Editing an antibody against UPF0301 protein AMK74_04885

The target is UPF0301 protein AMK74_04885 from Nitrospirota, possibly one domain of it (residues unprefixed): MNNIDIGNLTNTFLIAVPGLRDPSFARSVVLICDHSKDGAFGLVINRLLLSSFIPLSSSFDIKECKIDIPVYYGGPVKPEQGYVLFASRHDYYPSIKIHDNLILTTAKEILTDISIGKGPEKFLFILGFSGWAPGQLERELMEDSWLIAPSDNRIIFDTPVNERWTATADLIGVDLKRVICRRGSV

The starting antibody Fv (heavy chain H:, light chain L:, each numbered sequentially): VH: EVQLVESGGGLIQPGGSLRLSCSASEFSIDDYLMTWVRQAPGKGLEWVSIIDEYGVTDYADSVKGRFSISRDDSRNTLYLQMNSLRAEDTAVYYCARASPGDYDYIGASAFDIWGQGTMVTVSS VL: QSALTQPPSASGSPGQSVTISCTGTRSDVGYLNYVSWYQQHPGKAPKLIISEVSKRPSGVPARFSGSKSGNRASLTVSGLQTEDEADYYCSSFVDDEFHWVFGTGTKVTVL

Modelled complex:
Amino acid sequence: MNNIDIGNLTNTFLIAVPGLRDPSFARSVVLICDHSKDGAFGLVINRLLLSSFIPLSSSFDIKECKIDIPVYYGGPVKPEQGYVLFASRHDYYPSIKIHDNLILTTAKEILTDISIGKGPEKFLFILGFSGWAPGQLERELMEDSWLIAPSDNRIIFDTPVNERWTATADLIGVDLKRVICRRGSV
Amino acid sequence: EVQLVESGGGLIQPGGSLRLSCSASEFSIDDYLMTWVRQAPGKGLEWVSIIDEYGVTDYADSVKGRFSISRDDSRNTLYLQMNSLRAEDTAVYYCARASPGDYDYIGASAFDIWGQGTMVTVSS
Amino acid sequence: QSALTQPPSASGSPGQSVTISCTGTRSDVGYLNYVSWYQQHPGKAPKLIISEVSKRPSGVPARFSGSKSGNRASLTVSGLQTEDEADYYCSSFVDDEFHWVFGTGTKVTVL
Repeated sequence: MNNIDIGNLTNTFLIAVPGLRDPSFARSVVLICDHSKDGAFGLVINRLLLSSFIPLSSSFDIKECKIDIPVYYGGPVKPEQGYVLFASRHDYYPSIKIHDNLILTTAKEILTDISIGKGPEKFLFILGFSGWAPGQLERELMEDSWLIAPSDNRIIFDTPVNERWTATADLIGVDLKRVICRRGSV
Repeated sequence: EVQLVESGGGLIQPGGSLRLSCSASEFSIDDYLMTWVRQAPGKGLEWVSIIDEYGVTDYADSVKGRFSISRDDSRNTLYLQMNSLRAEDTAVYYCARASPGDYDYIGASAFDIWGQGTMVTVSS
Repeated sequence: QSALTQPPSASGSPGQSVTISCTGTRSDVGYLNYVSWYQQHPGKAPKLIISEVSKRPSGVPARFSGSKSGNRASLTVSGLQTEDEADYYCSSFVDDEFHWVFGTGTKVTVL
């Protein structure tokens, strides 16, 4: 866990321990996109939505883009709000640079560009997000609900979705079958 | 062939205990989410309990506190310990294996391999 | 709600289509829940025929199809055959209880 500042986990993975029972986060990997004293904002990167689950009124006009792309479940908050997480030098406004080669945008034109072959090659399209109130993430870490790993673009963009949870644990040398779950301790 | 075989059913009085076994062939039970599902005579299917490949367990409200799911990886066998049995626990008990879906999400799991069941009758 | 609601019976002649509904709340068949379908012949164990709302496992005939809209899932058996006469159950994961729940079951009769 080199270079991890518990007070600022921006650009890290949270790895749900096997005993985490929250239905939004069970067996999830969350990329923390922003973390401060005001709380945290993150995106689940290993759960896909079926087309029948996508809100008709998403902030991106997905049906007009005429592309068949995977849609990710980012978390339970604002399921109509869209985000594109990508790795390239394309300029979109507004955007947040999570890391030099990892950018998050809400700009609608990125999907249009992708549909005509002019957008980034490596991207995730994500609906909804994960939010933590001030102090909430720190409490969950003290309850051992999450493991922390550095982010890795290969896991975000190149690793199959159903392998990401174990792949992130492997980054930090953790065997998830050996993690002790506190819930059953009593 | 990939197979599940239940045993340990029988006739028991109310308040009694039974332990059901489910032996797996040609796959390792510690690699899969395993479940018990029961069916009362002439009735539908009712989910009873799970144990996932990480040892996390859960139970239907109707059996919580009375039933305990476990496994023995060295014997490749799933167990259901049933205590304080009641007449309404009378059913055929199936064990089943969940197939991992295309997603790493427990809610996408579906039960792809079933045993033939073992009958439990709770009657005075 | 402890069970998903299905019609108790459905019927069709050979070659026709039969559709079975499965209705629940937002926490079991609702917005984010996956649905699976099981076929059970008399005296036999259930057999998985649909997973993840609409995915057919290997070996399941293409005449079986699944769909979902809101809190209602559907199984359609097109080109009905005599061996399709069985009981059919839907199932869903209940997110806020961390449980699976089965439907009440539908007996399909082939006329």

All structures and outcomes here are computed, with the score judging a predicted interface, and nothing is measured.

Q: H:Y105 rests against the target's R47, while L:Y31 contacts F53 and P55 and hydrogen-bonds to the F53 backbone. What does H:Y105S/L:Y31K do?

A: The variant is inferior by the score, so the starting design remains the incumbent, the best so far. Neither new residue keeps a steady contact, and nearby L:Y34 loses its hydrogen bond to the L48 backbone. Removing the aromatic rings probably costs packing, though either edit could be responsible.

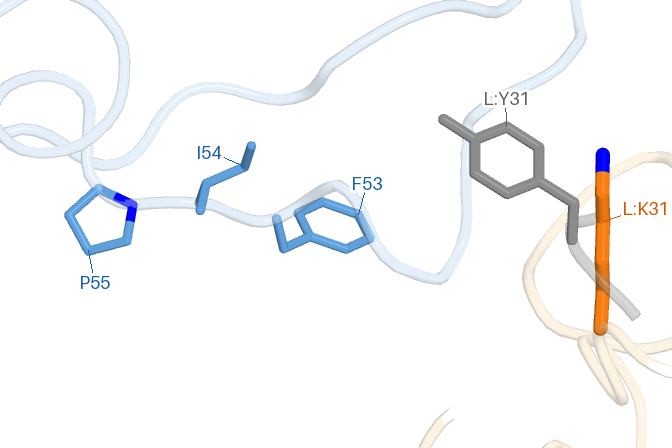
L:Y31K beside F53, I54 and P55, with the old side chain gray, the new one orange and target residues blue. Throughout, dashed lines are the polar contacts of just the one model drawn; only those that persist from model to model count as bonds in the text.

Q: L:Y31 lies against F53 and P55, and L:F98 against R21. How does L:Y31V/L:F98W compare?

A: The score is about level, and the incumbent stays. L:V31 has no lasting contact, but L:W98 reaches A26 as well as R21, and L:N33 picks up F53. These gains may offset the losses, or the tyrosine may matter little.

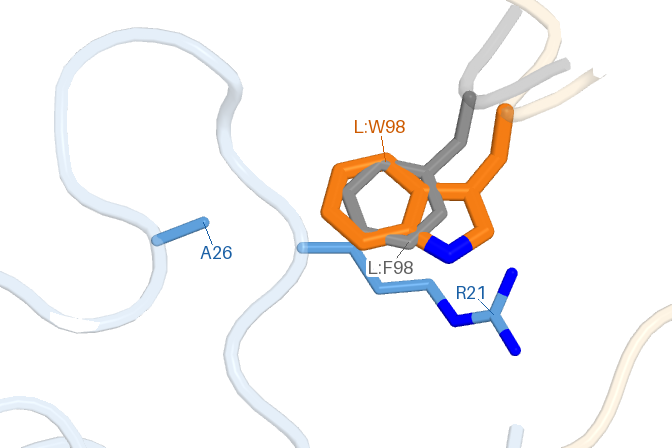
L:F98W with R21 and A26.

Q: H:Y103, in CDR-H3, leans on L48 and L50. What follows from H:Y103K?

A: By the score, the result is inferior. The lysine leaves both leucines and only grazes N162. It probably covers them less well than a ring does, and its positive charge may be unwelcome near R47.

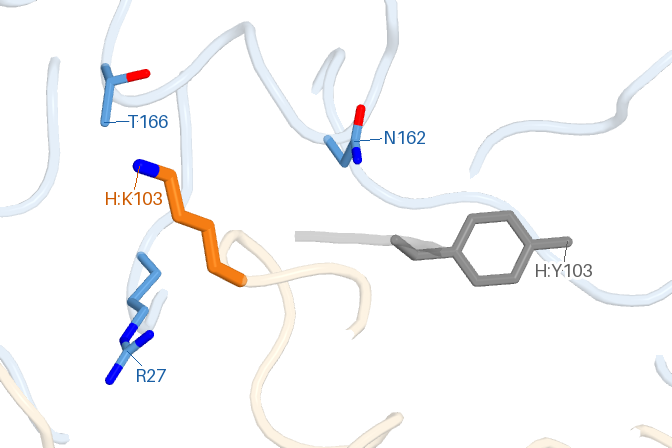
H:Y103K with R27, N162 and T166, the old binder overlaid on the new pose.

Q: The backbone of H:D30 hydrogen-bonds to K177, and H:D52 forms a salt bridge with R27. What about H:D30N/H:D52V?

A: This pair is far inferior by the score. The prediction no longer places the antibody reliably, so no new contacts can be read. Both edits remove negative charge facing basic residues. Since asparagine can still make a backbone bond, the salt bridge is the likelier loss.

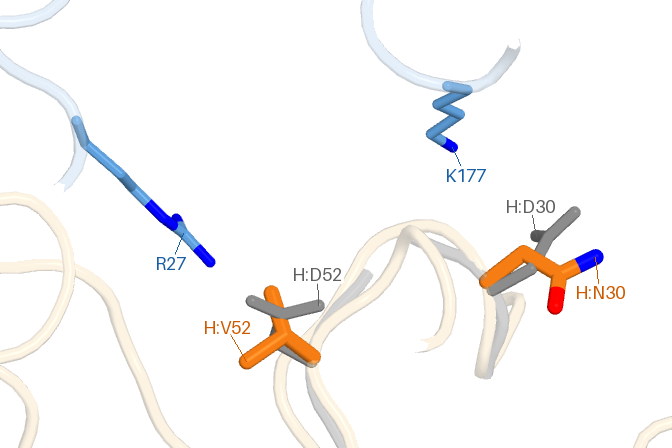
H:D30N/H:D52V with R27 and K177, drawn on the incumbent's pose.

Q: In CDR-L3, L:D95 touches P23 and L:F98 touches R21. How does L:D95L/L:F98D fare?

A: It is inferior to the incumbent by the score. The pose moves, both new residues only skim the target, and CDR-L1 loses contacts with F53, Y73 and L48. Aspartate finds no salt bridge with R21, so an opposite charge nearby is apparently not enough.

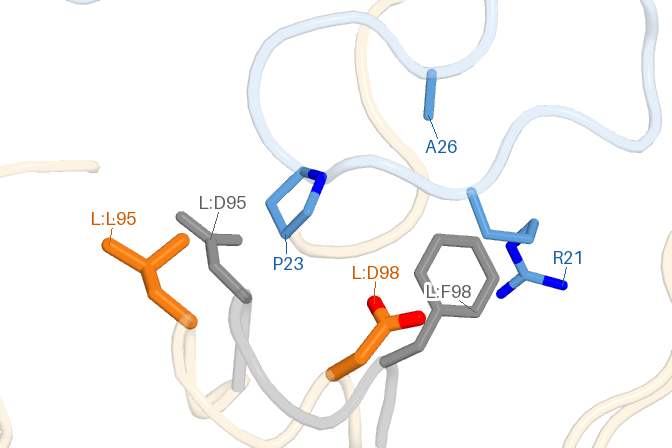
L:D95L/L:F98D with R21, P23 and A26.

Q: H:L33, in CDR-H1, has no consistent contact with the target. What is the effect of H:L33G?

A: The edit is superior by the score and gives a new incumbent. Glycine makes no steady contact either, but the pose changes: H:Y105 meets A26 and the H:I106 backbone hydrogen-bonds to R27, while contacts with N162, Y73 and the L48 backbone go. Removing the side chain may give CDR-H3 room to settle differently.

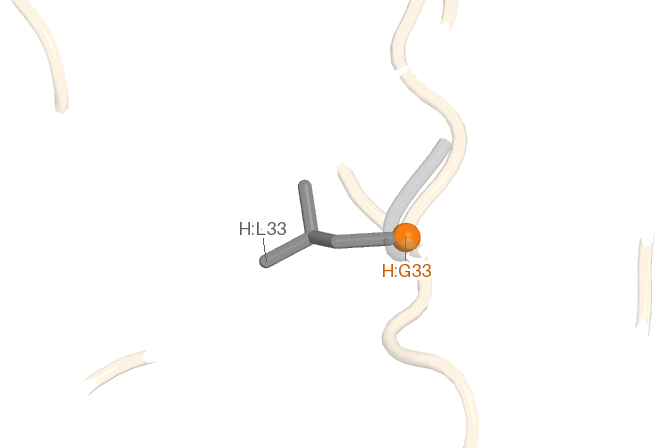
H:L33G, with no target residue near enough to draw.

Q: L:N33, in CDR-L1, now sits against L50. What happens with L:N33W?

A: The score is essentially unchanged, and the edit is not kept. Despite its size, tryptophan only brushes L50. Extra hydrophobic bulk seems to offer little unless it fits against the target.

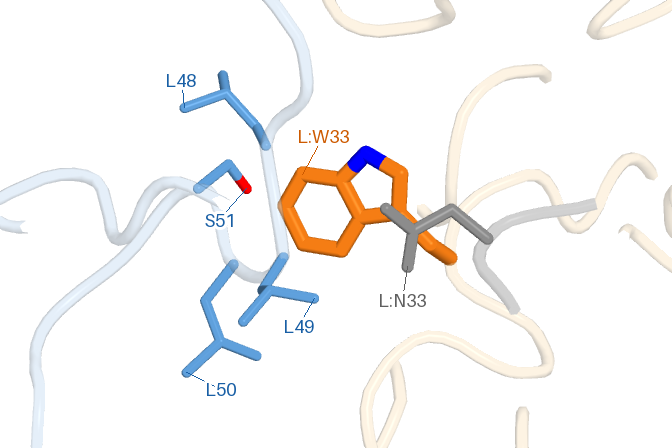
L:N33W with L48, L49, L50 and S51.

Q: H:Y103 now contacts L48, and the H:I106 backbone hydrogen-bonds to R27. Where does H:Y103D/H:I106P stand?

A: Superior by the score, it becomes the incumbent. H:D103 lies against R47 and L48 and hydrogen-bonds to the L48 backbone, while H:P106 nestles against A26 and R27. Between them, H:D104 gains packing and both backbone and side-chain hydrogen bonds with N46. An acid may suit the surroundings of R47 where lysine did not, and proline may steady the loop, but the credit belongs to the pair.

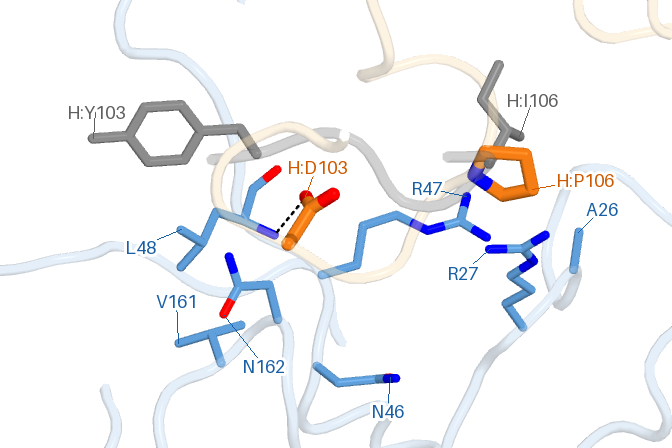
H:Y103D/H:I106P with A26, R27, N46, R47, L48, V161 and N162.

Q: The H:T57 backbone hydrogen-bonds to R21, and L:D95 contacts P23. What comes of H:T57L/L:D95Y?

A: The score marks the variant as inferior. H:L57 gives up the R21 bond and touches G184 and S185 near the end of the target chain, while L:Y95 stays on P23. That new packing may be a poor trade for the hydrogen bond, although the tyrosine could also be the cost.

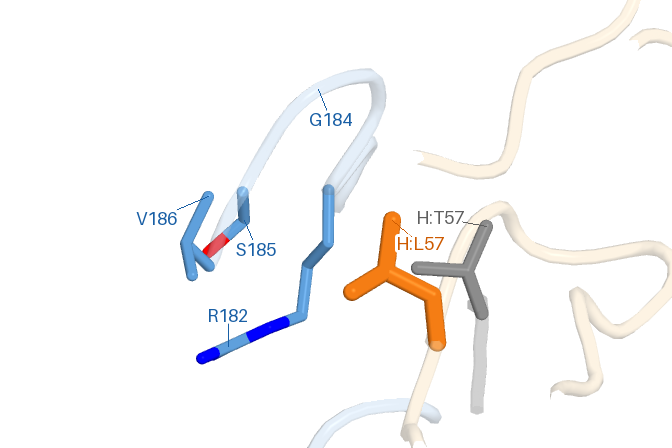
H:T57L with R182, G184, S185 and V186.

Q: L:D95 rests on P23, and L:F98 now spans R21 and A26. How does L:D95V/L:F98M do?

A: This combination is inferior by the score. Methionine keeps both partners, but valine hardly reaches P23. H:Y105 gains a hydrogen bond to the P23 backbone, while H:D103 loses its packing with L48 and L:Y34 with L50. Loosening around these leucines may explain the result.

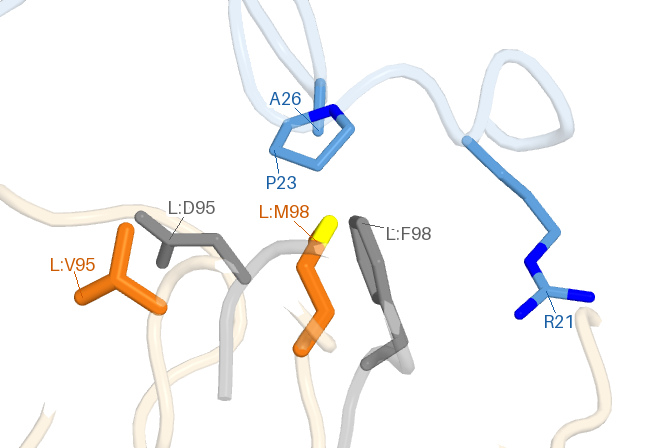
L:D95V/L:F98M with R21, P23 and A26.

Q: H:D102 makes only glancing contact with L48, V161 and N162, and L:F98 lies against R21 and A26. What does H:D102P/L:F98M bring?

A: The pair is superior by the score and takes over as incumbent. H:P102 settles against L50, L:M98 moves to P23, and L:N33 gains hydrogen bonds to the backbones of L48 and L50. A rigid, nonpolar ring plausibly suits the leucine patch better than a loosely placed charge. L:F98M also appeared in the previous, inferior pair, which points toward the proline, but neither edit is tested alone.

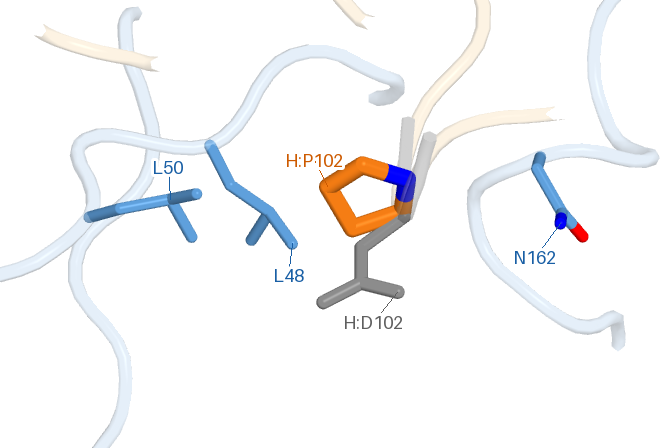
H:D102P with L48, L50 and N162.

Q: H:D104 fits among N46, N162 and W165, hydrogen-bonding to N46 and the W165 backbone. What does H:D104E change?

A: By the score it is far inferior. Glutamate stays near N162 and W165 and even forms a salt bridge with R27, but the hydrogen bonds to N46 and W165 disappear. H:P102, H:P106 and L:N33 also lose contacts. With the charge unchanged, the likely cause is the extra methylene, which carries the carboxylate out of a site that fits aspartate.

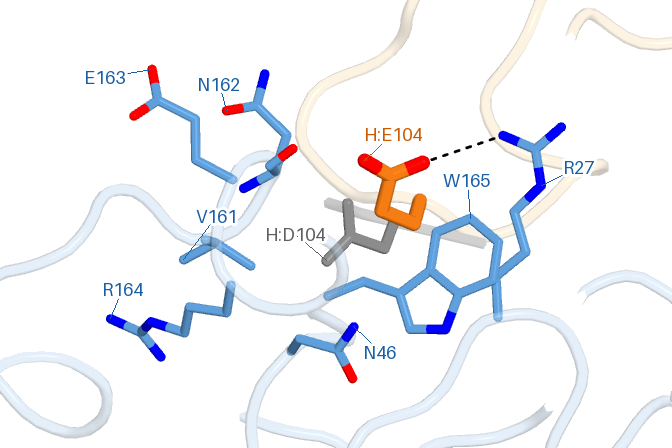
H:D104E with R27, N46 and the stretch from V161 to W165.

Q: H:Y54, in CDR-H2, is surrounded by P18, R27, W165, L176 and K177, and H:Y105 contacts R47. What results from H:Y54L/H:Y105Q?

A: The variant is inferior by a wide margin in the score. H:L54 keeps the other neighbours but loses R27, and H:Q105 still reaches R47. Further off, H:P102 leaves L50 and L:N33 loses its bonds to the target backbone. Flat rings may support the arginines and the overall fit better than these replacements, though the two effects cannot be separated.

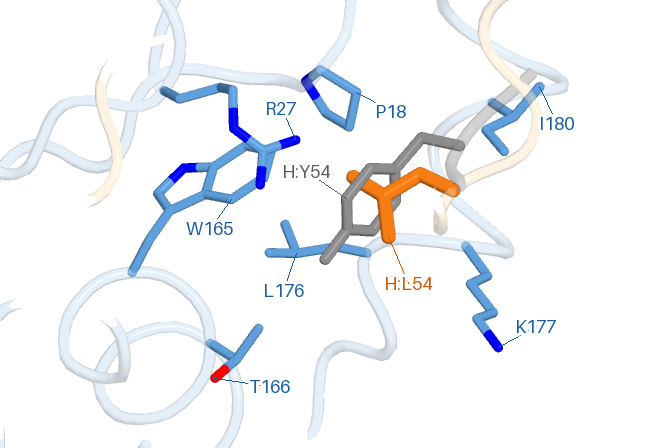
H:Y54L with P18, R27, W165, T166, L176, K177 and I180.

Q: H:P102 contacts L50, while L:N33 touches L49 and hydrogen-bonds to the L48 and L50 backbones. How does H:P102S/L:N33D turn out?

A: It proves far inferior by the score. Serine holds no steady contact, and aspartate scarcely meets L50. Asparagine's amide can donate hydrogen bonds to backbone carbonyls, which a charged aspartate cannot. That difference, the missing proline ring, or both probably weaken the predicted hold on this loop.

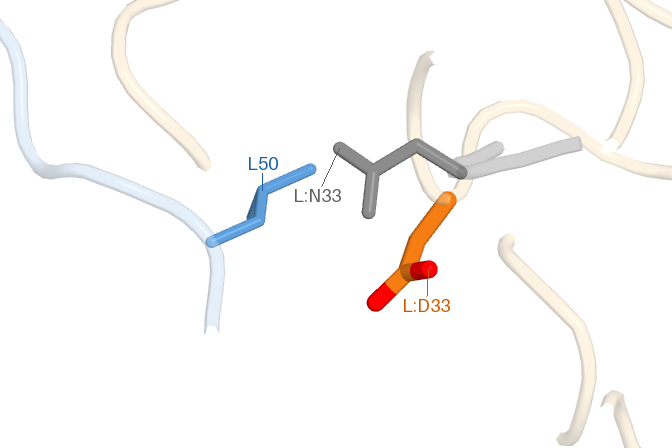
L:N33D with L50, the old binder overlaid on the new pose.

Q: L:Y34, in CDR-L1, lies against L50. What is the outcome of L:Y34D?

A: This single edit is far inferior by the score. Aspartate makes only faint contact with L50, and the losses spread to H:P102 at L50, H:D104 at N46 and L:N33 at L48. The ring likely both covers the leucine and braces neighbouring loops, jobs that a small charged group does poorly.

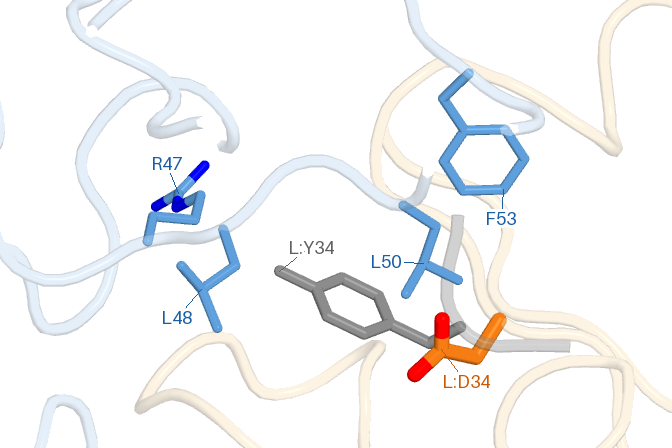
L:Y34D with R47, L48, L50 and F53.

Q: H:D52 is salt-bridged to R27, and L:D95 now touches P23 only lightly. What happens with H:D52N/L:D95I?

A: The score puts it as far inferior, and no dependable binding pose is predicted. The lost salt bridge looks more important than the light contact with P23, but this pair cannot establish that.

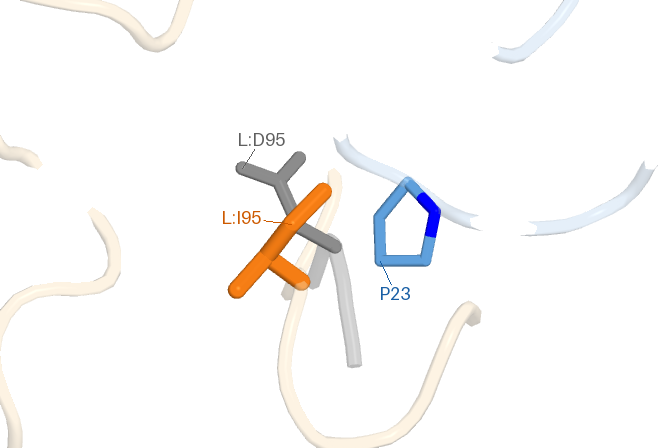
L:D95I with P23, drawn on the incumbent's pose.

Q: H:D52 pairs with R27 in the incumbent. What does H:D52N do by itself?

A: It is far inferior by the score, again without a trustworthy pose. Asparagine is almost the same size and shape as aspartate, so the negative charge facing R27 appears essential. Losing it would be enough to account for both earlier variants edited at this position.

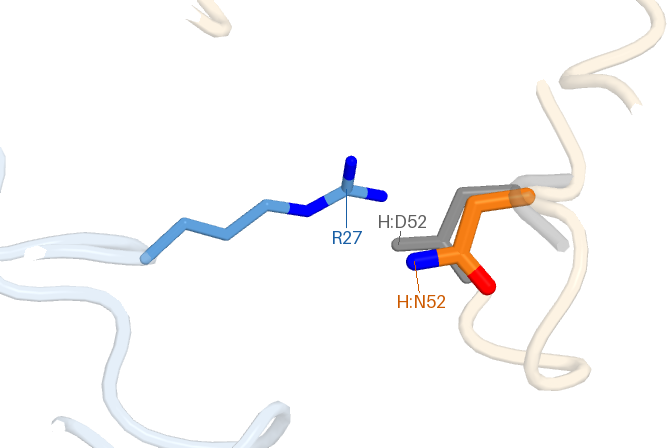
H:D52N with R27, drawn on the incumbent's pose.

The best design overall is the incumbent from step 11, carrying H:L33G/H:D102P/H:Y103D/H:I106P/L:F98M. It is far superior to the start by the score, and its interface is predicted with confidence.

Its sequence is: VH: EVQLVESGGGLIQPGGSLRLSCSASEFSIDDYGMTWVRQAPGKGLEWVSIIDEYGVTDYADSVKGRFSISRDDSRNTLYLQMNSLRAEDTAVYYCARASPGPDDYPGASAFDIWGQGTMVTVSS VL: QSALTQPPSASGSPGQSVTISCTGTRSDVGYLNYVSWYQQHPGKAPKLIISEVSKRPSGVPARFSGSKSGNRASLTVSGLQTEDEADYYCSSFVDDEMHWVFGTGTKVTVL

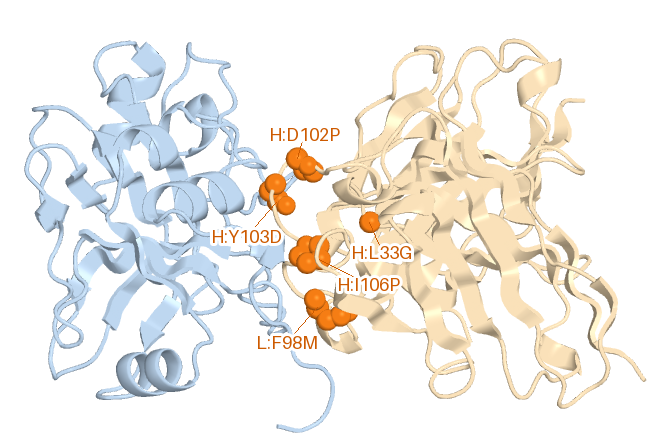
The whole final complex, target pale blue and binder pale orange, with side chains that differ from the start as orange spheres.

The predictions favor acids facing this target's basic residues, above all H:D52 at R27. The final model also pairs H:E53 with R27, H:D58 with R21, and H:D30 and H:D31 with K177, though these are not tested singly. Near N46 and W165, they favor the short reach of H:D104. Around L48 to L50, they favor the aromatic ring of L:Y34 and, on evidence from paired edits, a nonpolar H:P102 and hydrogen bonds to the target backbone from L:N33 and H:D103. Paired edits likewise support tyrosines at H:Y54 and H:Y105 and proline at H:P106, while H:G33 seems to help indirectly by leaving room.

The changes to avoid, according to the predictions, are neutralizing H:D52, lengthening H:D104, placing an acid against L50, and putting lysine at H:103. Every hydrophobic replacement of L:D95 comes in an inferior pair, so that aspartate is also safer kept.